# An antibody Fv against a helical face of a DNA-binding protein

The surface this antibody covers is built from short helices and the loops that join them. It is rich in arginine and lysine, whose positive charges lie among small polar side chains and a few leucines. It belongs to a DNA-binding protein from Gammaproteobacteria, of which the sequence here may be a single domain. All the structures and outcomes that follow are computed, and none has been measured.

Target: MSINIQSPGDLQRKLAAKAKARRLAENLSRRTLANKSGVSQASIKRFETSGEVSLSNLLDIAFALNCTKEFGVLFDPKAPDSIAELQALPRQRGSQ

Starting Fv: VH: QVQLQQSGAELVRPGTSVKISCKASGYTFDVGYIGWVKQRPGHGLEWIGDIDPDENHINYNEKFKGKATLTADTSSSTAYMQLSSLTSEDSAVYFCATGERYEYYWGQGTTLTVSS VL: DIQMTQSSSSFSVSLGDRTTITCKASEDISKLLAWFQQKPGNAPRLLISGASKLQTGVPSRFSGSGSGKDYTLSITSLQTEDVATYYCQQLATPPWTFGGGTKLEIK

Predicted structure:
């Protein structure tokens, strides 16, 4: 198993950089994103520079950037990744 | 409390340039914007542009590209608007403005008179 | 660009009456609209943000409403200090356009 482990802080900064890149790719100032999301300009800057953001603000930003689909699957049940795991799932449902 | 203090009235000749300042207090340049608005009698309010001093990101109204140049100095918390190639059409009151979510604050205005 | 239309350039209104000022956007602005009051010689003053959120210190006789493209500023029980010009501004998409203004006068 090959694991590329990122710390929570690493992920925060990476998400912040990607969100900033998407905002700029859409030609949105922080003022415009704040208007669209309802999140303050200060909170957007803090997120973009440090990765620190509340969940509600993150989701408001993601909604304004059309990125909420990705959050909808984040904690979905783990899909089977082998034939044995796939067969166990249907057998579980069929024996009820 | 957010306050925006603009430089004083200007009387200038056509063809010259002028630089209007807007000094912010109770507000940090690292988190917001300074916008600029023109008002002539009979023409209402026209948005010129805004600057985010932290990113040095500037949006211009296309009508004012080439006419207005926006800059900012974060160390003095001052935004500037330079107007070039002045004509009588540039005679107006100019306001700076800023805001944060559901807020909007205006400078007192700077009267520019372009007179031959 | 989003165009903002205030259909009346002026109203004459009696003291104590209700009046409404309208503002129409050329496209949906999702309530991202502000109302300003301006008296001669002064900077504009924010009255309403987000189409309906009354600014602190603004009398409760002012209210805003609307959605989509159509927005209204209402003043109940008109007072002499309400004589001013009223502007709307859309804050959905730059350029941040203003309406042409509506001057409120006393009969």
């Amino acid at each position: 198993m090959s694991i590329n482990i990122q710390s929570p802080g690493d992920l925060q900064r990476k998400l912040a950089a990607k969100a900033k890149a998407r905002r700029l790719a859409e030609n949105l100032s922080r003022r415009t994103l704040a208007n669209k999301s309802g999140v303050s300009q200060a909170s957007i800057k803090r997120f973009e520079t440090s990765g620190e953001v509340s969940l509600s603000n993150l989701l408001d930003i993601a909604f304004a950037l059309n990125c909420t689909k990705e959050f909808g699957v984040l904690f979905d049940p783990k899909a089977p990744d082998s034939i044995a795991e796939l067969q166990a799932l249907p057998r579980q449902r069929g024996s009820q | 409390q957010v306050q925006l203090q603009q430089s004083g009235a200007e009387l200038v000749r056509p063809g010259t340039s002028v630089k209007i300042s807007c000094k912010a207090s109770g507000y940090t340049f690292d988190v917001g914007y300074i916008g600029w608005v023109k008002q002539r009698p009979g023409h209402g309010l026209e948005w010129i542009g805004d600057i985010d001093p932290d990113e040095n990101h500037i949006n211009y109204n296309e009508k004012f590209k080439g006419k207005a140049t926006l800059t900012a100095d974060t160390s003095s918390s001052t935004a500037y608007m330079q107007l070039s190639s002045l004509t009588s059409e540039d005679s107006a009151v100019y306001f700076c403005a800023t805001g944060e979510r559901y807020e909007y604050y205006w400078g007192q205005g700077t009267t520019l008179t372009v007179s031959s | 660009d989003i165009q903002m239309t205030q259909s009346s350039s002026s109203f004459s209104v009696s003291l104590g009456d209700r009046t409404t000022i309208t503002c129409k956007a050329s496209e949906d602005i999702s309530k991202l609209l502000a109302w300003f009051q301006q008296k001669p010689g002064n900077a504009p003053r924010l009255l309403i943000s987000g189409a309906s959120k009354l600014q602190t210190g603004v009398p409760s006789r002012f209210s805003g409403s609307g959605s989509g493209k159509d927005y209204t500023l209402s003043i109940t029980s008109l007072q002499t200090e309400d004589v001013a010009t009223y502007y709307c501004q859309q804050l959905a998409t730059p350029p941040w356009t203003f309406g042409g203004g509506t001057k409120l006068e006393i009969k």

Binder residues carry the prefix H: for the heavy chain or L: for the light chain, and target residues carry none. Numbering runs sequentially along each chain and follows no antibody convention.

In the starting model, acidic heavy-chain residues meet the target's charges. H:D30 pairs with K45, H:D50 with R31, H:D54 with R30 and K45, and H:E55 with K20, R23 and R30. The third heavy-chain loop, CDR-H3, lies along S40 and Q41, while the light chain reaches R31, T32 and N35. Each mutant is made from the running best, initially this design, and compared with it.

## L:L32I

Think of L:L32I as a large predicted downgrade to binding. The leucine, in CDR-L1, only grazes N35, and with isoleucine the model finds no convincing arrangement of the complex.

So slight a contact does not explain the loss. Isoleucine has the same atoms as leucine but branches closer to the backbone, which may disturb the loop or its neighbours within the antibody. The leucine stays.

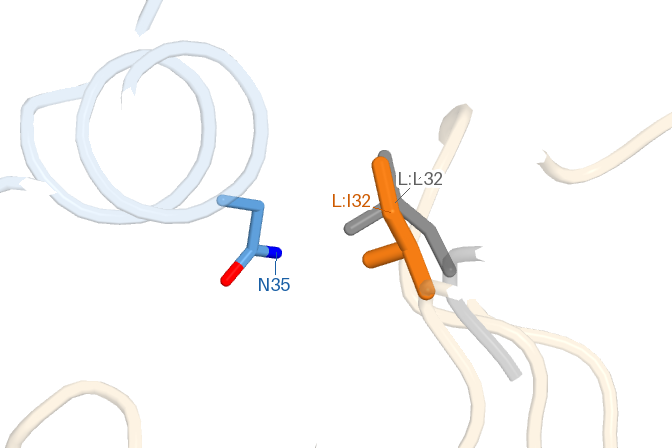
The L:L32I site beside N35, with the old side chain in gray, the new one in orange and the target's residues in blue. Here and below, any dashes link polar atoms that lie close in one sampled model; the text counts only contacts that most of the models share.

## L:W96Y

Adding L:W96Y to the binder should, by prediction, make binding tighter. Tryptophan at this CDR-L3 position rests against R31 and T32. Tyrosine keeps the contact with R31 and forms a hydrogen bond to T32.

An aromatic ring is a good partner for the long, flat-ended side chain of arginine, and a hydroxyl is a good partner for threonine. Tyrosine offers both, which probably accounts for the gain. This mutant becomes the running best.

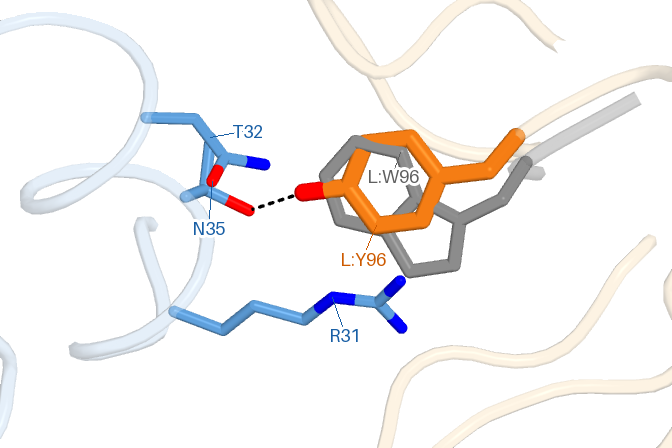
L:W96Y with target residues R31, T32 and N35.

## H:G99A

One would expect the H:G99A mutant to bind far more weakly than the running best. The glycine, in CDR-H3, hydrogen-bonds to Q41 through its backbone. With alanine, the Fv cannot be placed reliably on the target.

Alanine has the same backbone groups, so it could in principle make that bond. More likely the loop needs a conformation that glycine adopts easily, or has no room for a methyl group. Glycine is retained.

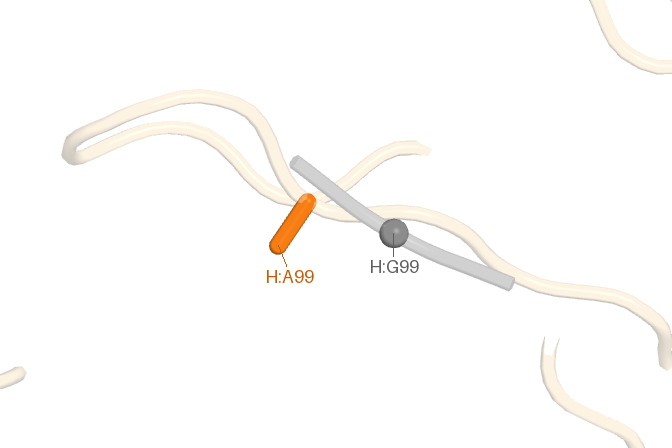
The H:G99A site, with no target residue near enough to be drawn.

## H:V31Y

It seems from the prediction that H:V31Y is about neutral for binding. In the running best, this CDR-H1 valine touches A42 and K45, and the much larger tyrosine touches the same pair.

Contacts shift nearby. The backbone of H:G32 gains a hydrogen bond to Q41, and H:D52 gains both a hydrogen bond to Q41 and a salt bridge with R30. Meanwhile H:G99 and H:E100 each give up a hydrogen bond to Q41, and H:E100 no longer lies against S40. The gains and losses may roughly cancel, and the mutation is not carried forward.

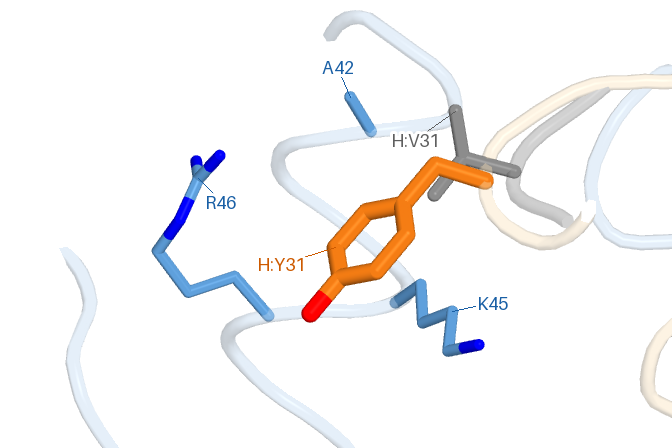
H:V31Y with target residues A42, K45 and R46.

## H:E55D

Upon H:E55D, the complex is predicted to form less readily. The glutamate, in CDR-H2, makes salt bridges with K20, R23 and R30 and lies along R30, despite the like charge of E48 close by. Aspartate merely brushes R23. Elsewhere, H:D52 picks up a salt bridge with R30, while H:G99 and H:E100 lose hydrogen bonds to Q41.

The charge is unchanged, but the side chain is one methylene shorter. The carboxylate apparently needs that extra reach to sit among the basic residues, so the running best keeps its glutamate.

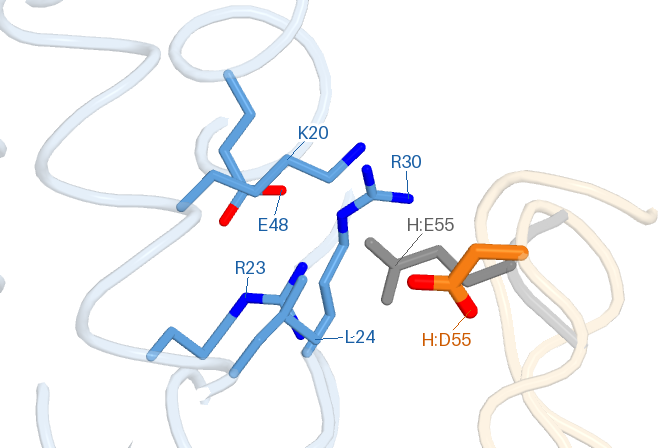
H:E55D with target residues K20, R23, L24, R30 and E48.

## L:Y96G

Think of L:Y96G as a severe downgrade to modelled binding. Glycine removes both the ring that lies against R31 and the hydroxyl that can bond to T32, and no dependable binding mode emerges.

The mutation probably leaves a gap at the interface and loosens CDR-L3 as well. Tyrosine remains in place.

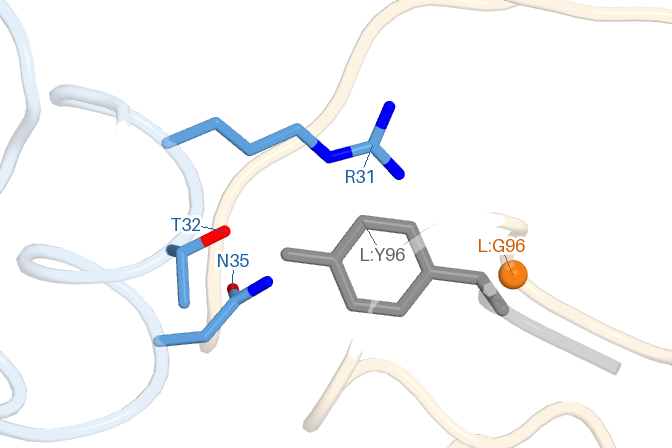
L:Y96G with target residues R31, T32 and N35.

## H:G99V

Adding H:G99V is predicted to make binding much weaker. The running best uses the backbone here to bond to Q41, whereas the valine mutant has no well-defined position on the target.

Valine is bulkier than alanine and restricts the backbone further. That both fare so poorly suggests that the absence of a side chain is itself what suits this loop. Glycine is kept.

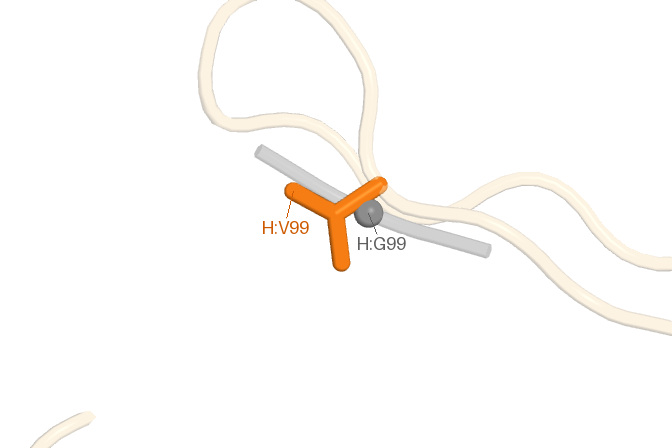
The H:G99V mutant laid onto the earlier design's pose, with no target residue close enough to be drawn.

## L:Y96R

One would expect L:Y96R to leave the Fv binding far more weakly than the running best. Where tyrosine engages R31 and T32, arginine yields no trustworthy model of the complex.

Arginine is large and can donate hydrogen bonds, but it would bring a positive charge up to R31. Repulsion may therefore compound the loss of the ring, and the mutant is set aside.

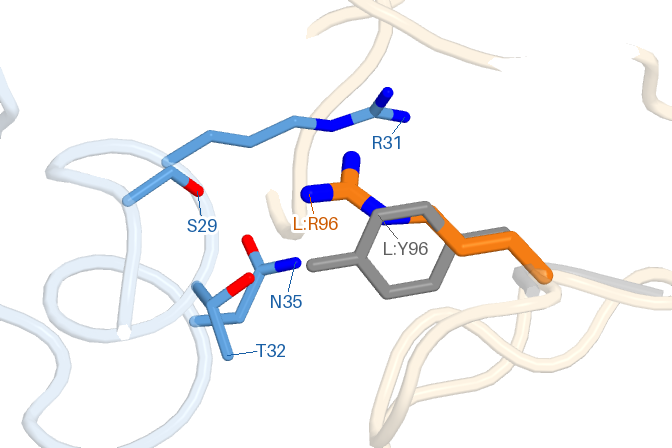
The L:Y96R mutant laid onto the earlier design's pose, with target residues S29, R31, T32 and N35.

## H:Y33D

It seems that H:Y33D is strongly unfavorable to predicted binding. This CDR-H1 tyrosine lies against both R31 and Q41. With aspartate, the placement of the Fv becomes uncertain.

An acid might look a natural partner for R31, but that arginine already pairs with H:D50. A short carboxylate probably cannot replace the broad surface of a ring that spans two target residues. The tyrosine stays.

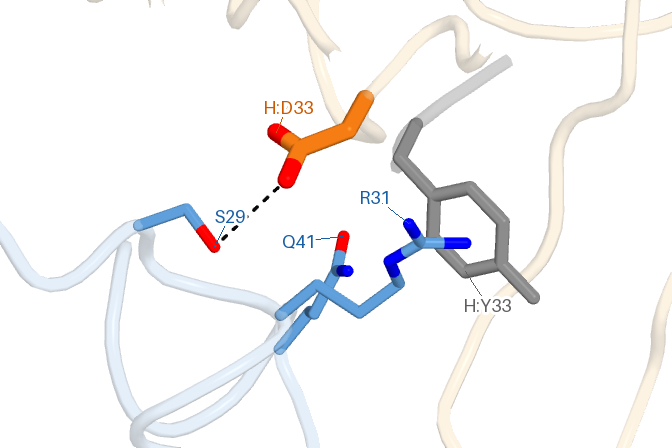
H:Y33D with target residues S29, R31 and Q41.

## H:H57F

Upon H:H57F, the modelled complex forms more readily. Histidine at this CDR-H2 position touches only S29. Phenylalanine covers L24, N27, L28 and S29, although H:E100 loses a hydrogen bond to Q41 elsewhere.

Here, where a helix ends and a loop begins, the target's leucines offer a partly nonpolar patch on a charged face. A larger, more hydrophobic ring plausibly buries it better than histidine does. The mutant, which also carries L:W96Y, becomes the running best.

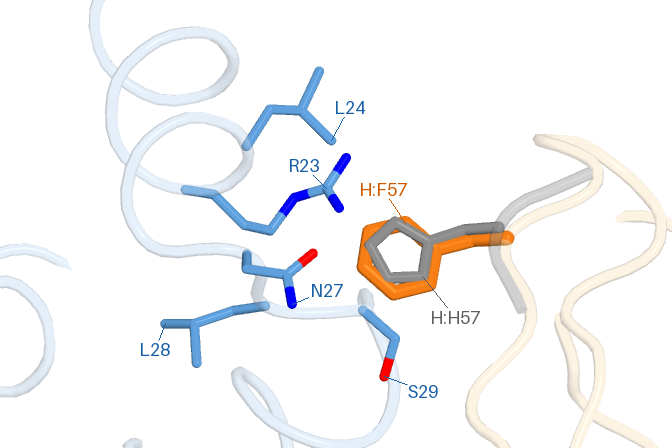
H:H57F with target residues R23, L24, N27, L28 and S29.

## H:E55G

Think of H:E55G as a major downgrade to computed binding. The glutamate's salt bridges with K20, R23 and R30 disappear, and glycine keeps no lasting contact with the target.

The mutation also removes a negative charge from beside E48, but any relief seems small next to the attraction lost. Glutamate is retained.

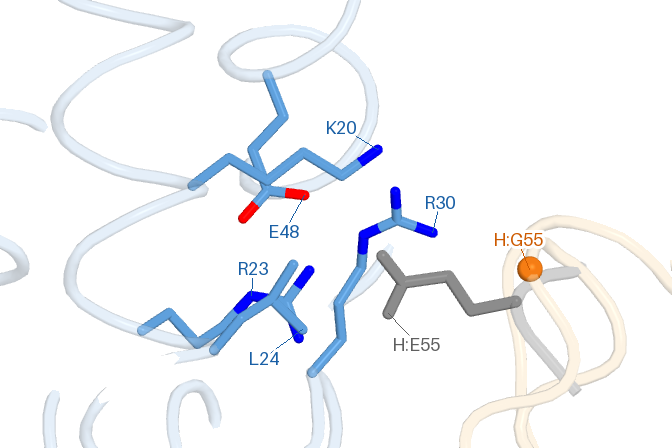
H:E55G with target residues K20, R23, L24, R30 and E48.

## H:F57M

Adding H:F57M should make binding weaker, according to the model. Methionine still reaches N27, L28 and S29, but it loses phenylalanine's contact with L24.

Both side chains are hydrophobic, so shape is the likely difference: a broad, rigid ring spans the patch better than a slender, flexible chain. Neither histidine nor methionine reaches L24, and both fare worse than phenylalanine, which stays.

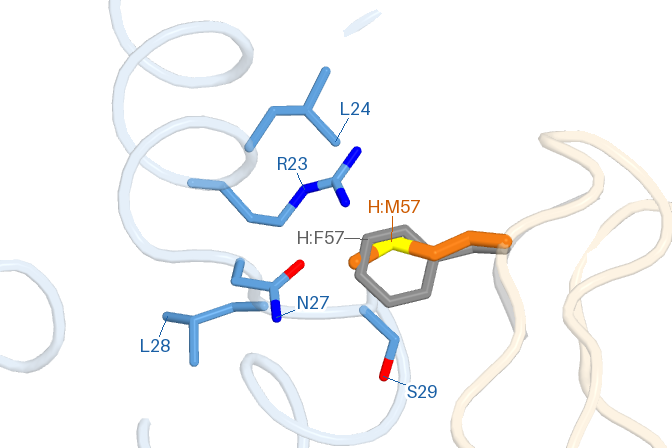
H:F57M with target residues R23, L24, N27, L28 and S29.

## H:D50Y

One would expect the H:D50Y mutant to bind the target much less tightly than the running best. The aspartate, in CDR-H2, forms a salt bridge with R31. With tyrosine, the Fv docks differently, and the new ring only skims K20 and L24.

Those light contacts belong to a different arrangement of the two proteins. Losing the charge and adding bulk probably makes the original fit untenable, though the two effects cannot be separated here. The mutation is not kept.

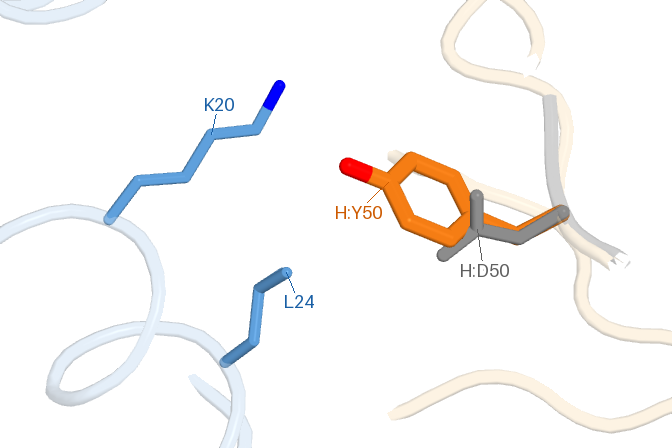
H:D50Y with target residues K20 and L24, shown with the old binder laid onto the new pose.

## H:E55R

It seems that H:E55R, placed in the running best, is highly unfavorable to binding in the prediction. It reverses the charge that pairs with K20, R23 and R30, and the model no longer settles on a credible complex.

Arginine could in principle pair with E48, but it would face a cluster of positive charges in doing so. Taken with the aspartate and glycine mutants, this suggests that the site needs both negative charge and length. Glutamate remains.

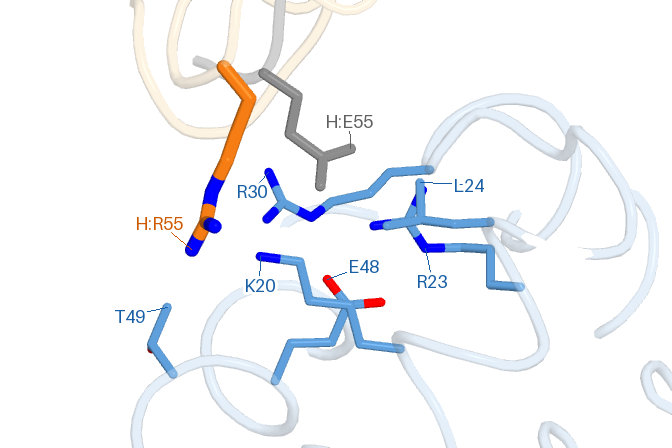
H:E55R with target residues K20, R23, L24, R30, E48 and T49.

## L:Y96Q

Upon L:Y96Q, the complex is predicted to form far less readily. Glutamine makes a hydrogen bond to R31, in place of tyrosine's packing against R31 and its bond to T32. The backbone of H:V31 gains a hydrogen bond to Q41, while H:Y33 loses its contact with that residue.

A polar link to R31 appears to be a poor substitute for a ring. Glycine, arginine and glutamine all fall well short here, which points to aromatic bulk as the main requirement. The running best is unchanged.

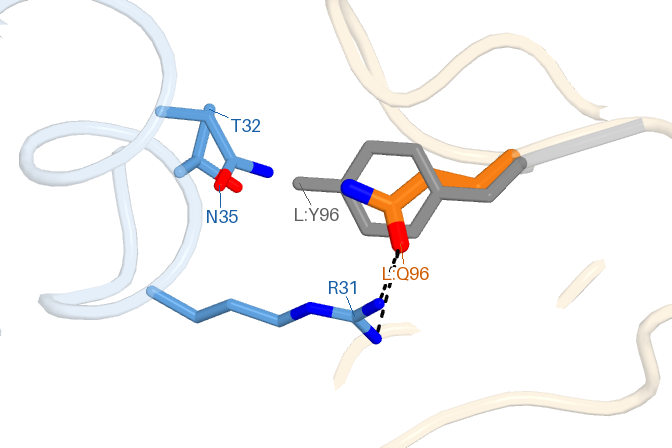
L:Y96Q with target residues R31, T32 and N35.

## The design with L:W96Y and H:H57F

The best design overall carries L:W96Y and H:H57F. Its predicted binding is far better than that of the starting Fv, and its interface is modelled with confidence.

Final Fv: VH: QVQLQQSGAELVRPGTSVKISCKASGYTFDVGYIGWVKQRPGHGLEWIGDIDPDENFINYNEKFKGKATLTADTSSSTAYMQLSSLTSEDSAVYFCATGERYEYYWGQGTTLTVSS VL: DIQMTQSSSSFSVSLGDRTTITCKASEDISKLLAWFQQKPGNAPRLLISGASKLQTGVPSRFSGSGSGKDYTLSITSLQTEDVATYYCQQLATPPYTFGGGTKLEIK

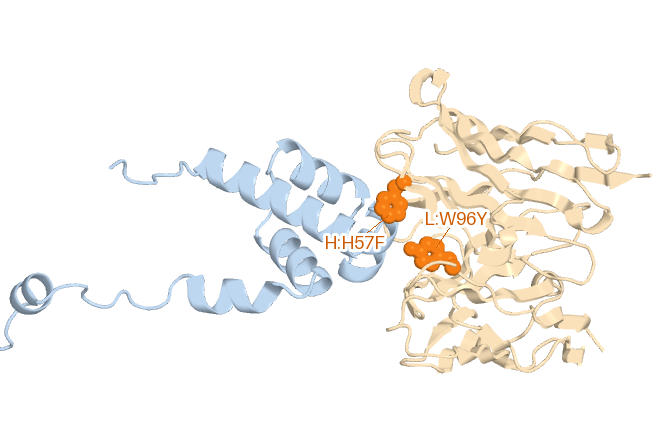
The whole final complex, with the target in pale blue, the binder in pale orange and the side chains that differ from the start as orange spheres.

## What this target wants from a binder

The predictions favor acids that reach the target's basic residues: glutamate at H:55 for K20, R23 and R30, and aspartate at H:50 for R31. H:D30 and H:D54 add salt bridges around K45 and R30, although neither is tested by mutation.

They also favor aromatic rings. Tyrosine at H:33 spans R31 and Q41, tyrosine at L:96 lies against R31 and bonds to T32, and phenylalanine at H:57 covers L24 and the loop from N27 to S29. Glycine at H:99 and leucine at L:32 are best preserved, possibly for the sake of loop shape, while H:31 accepts valine or tyrosine.

The changes to avoid, on this computed evidence, are shortening or removing the acid at H:55, putting bulk in place of the acid at H:50, bringing positive charge up to the basic residues, trading the interface rings for nonaromatic residues, and adding a side chain at H:99.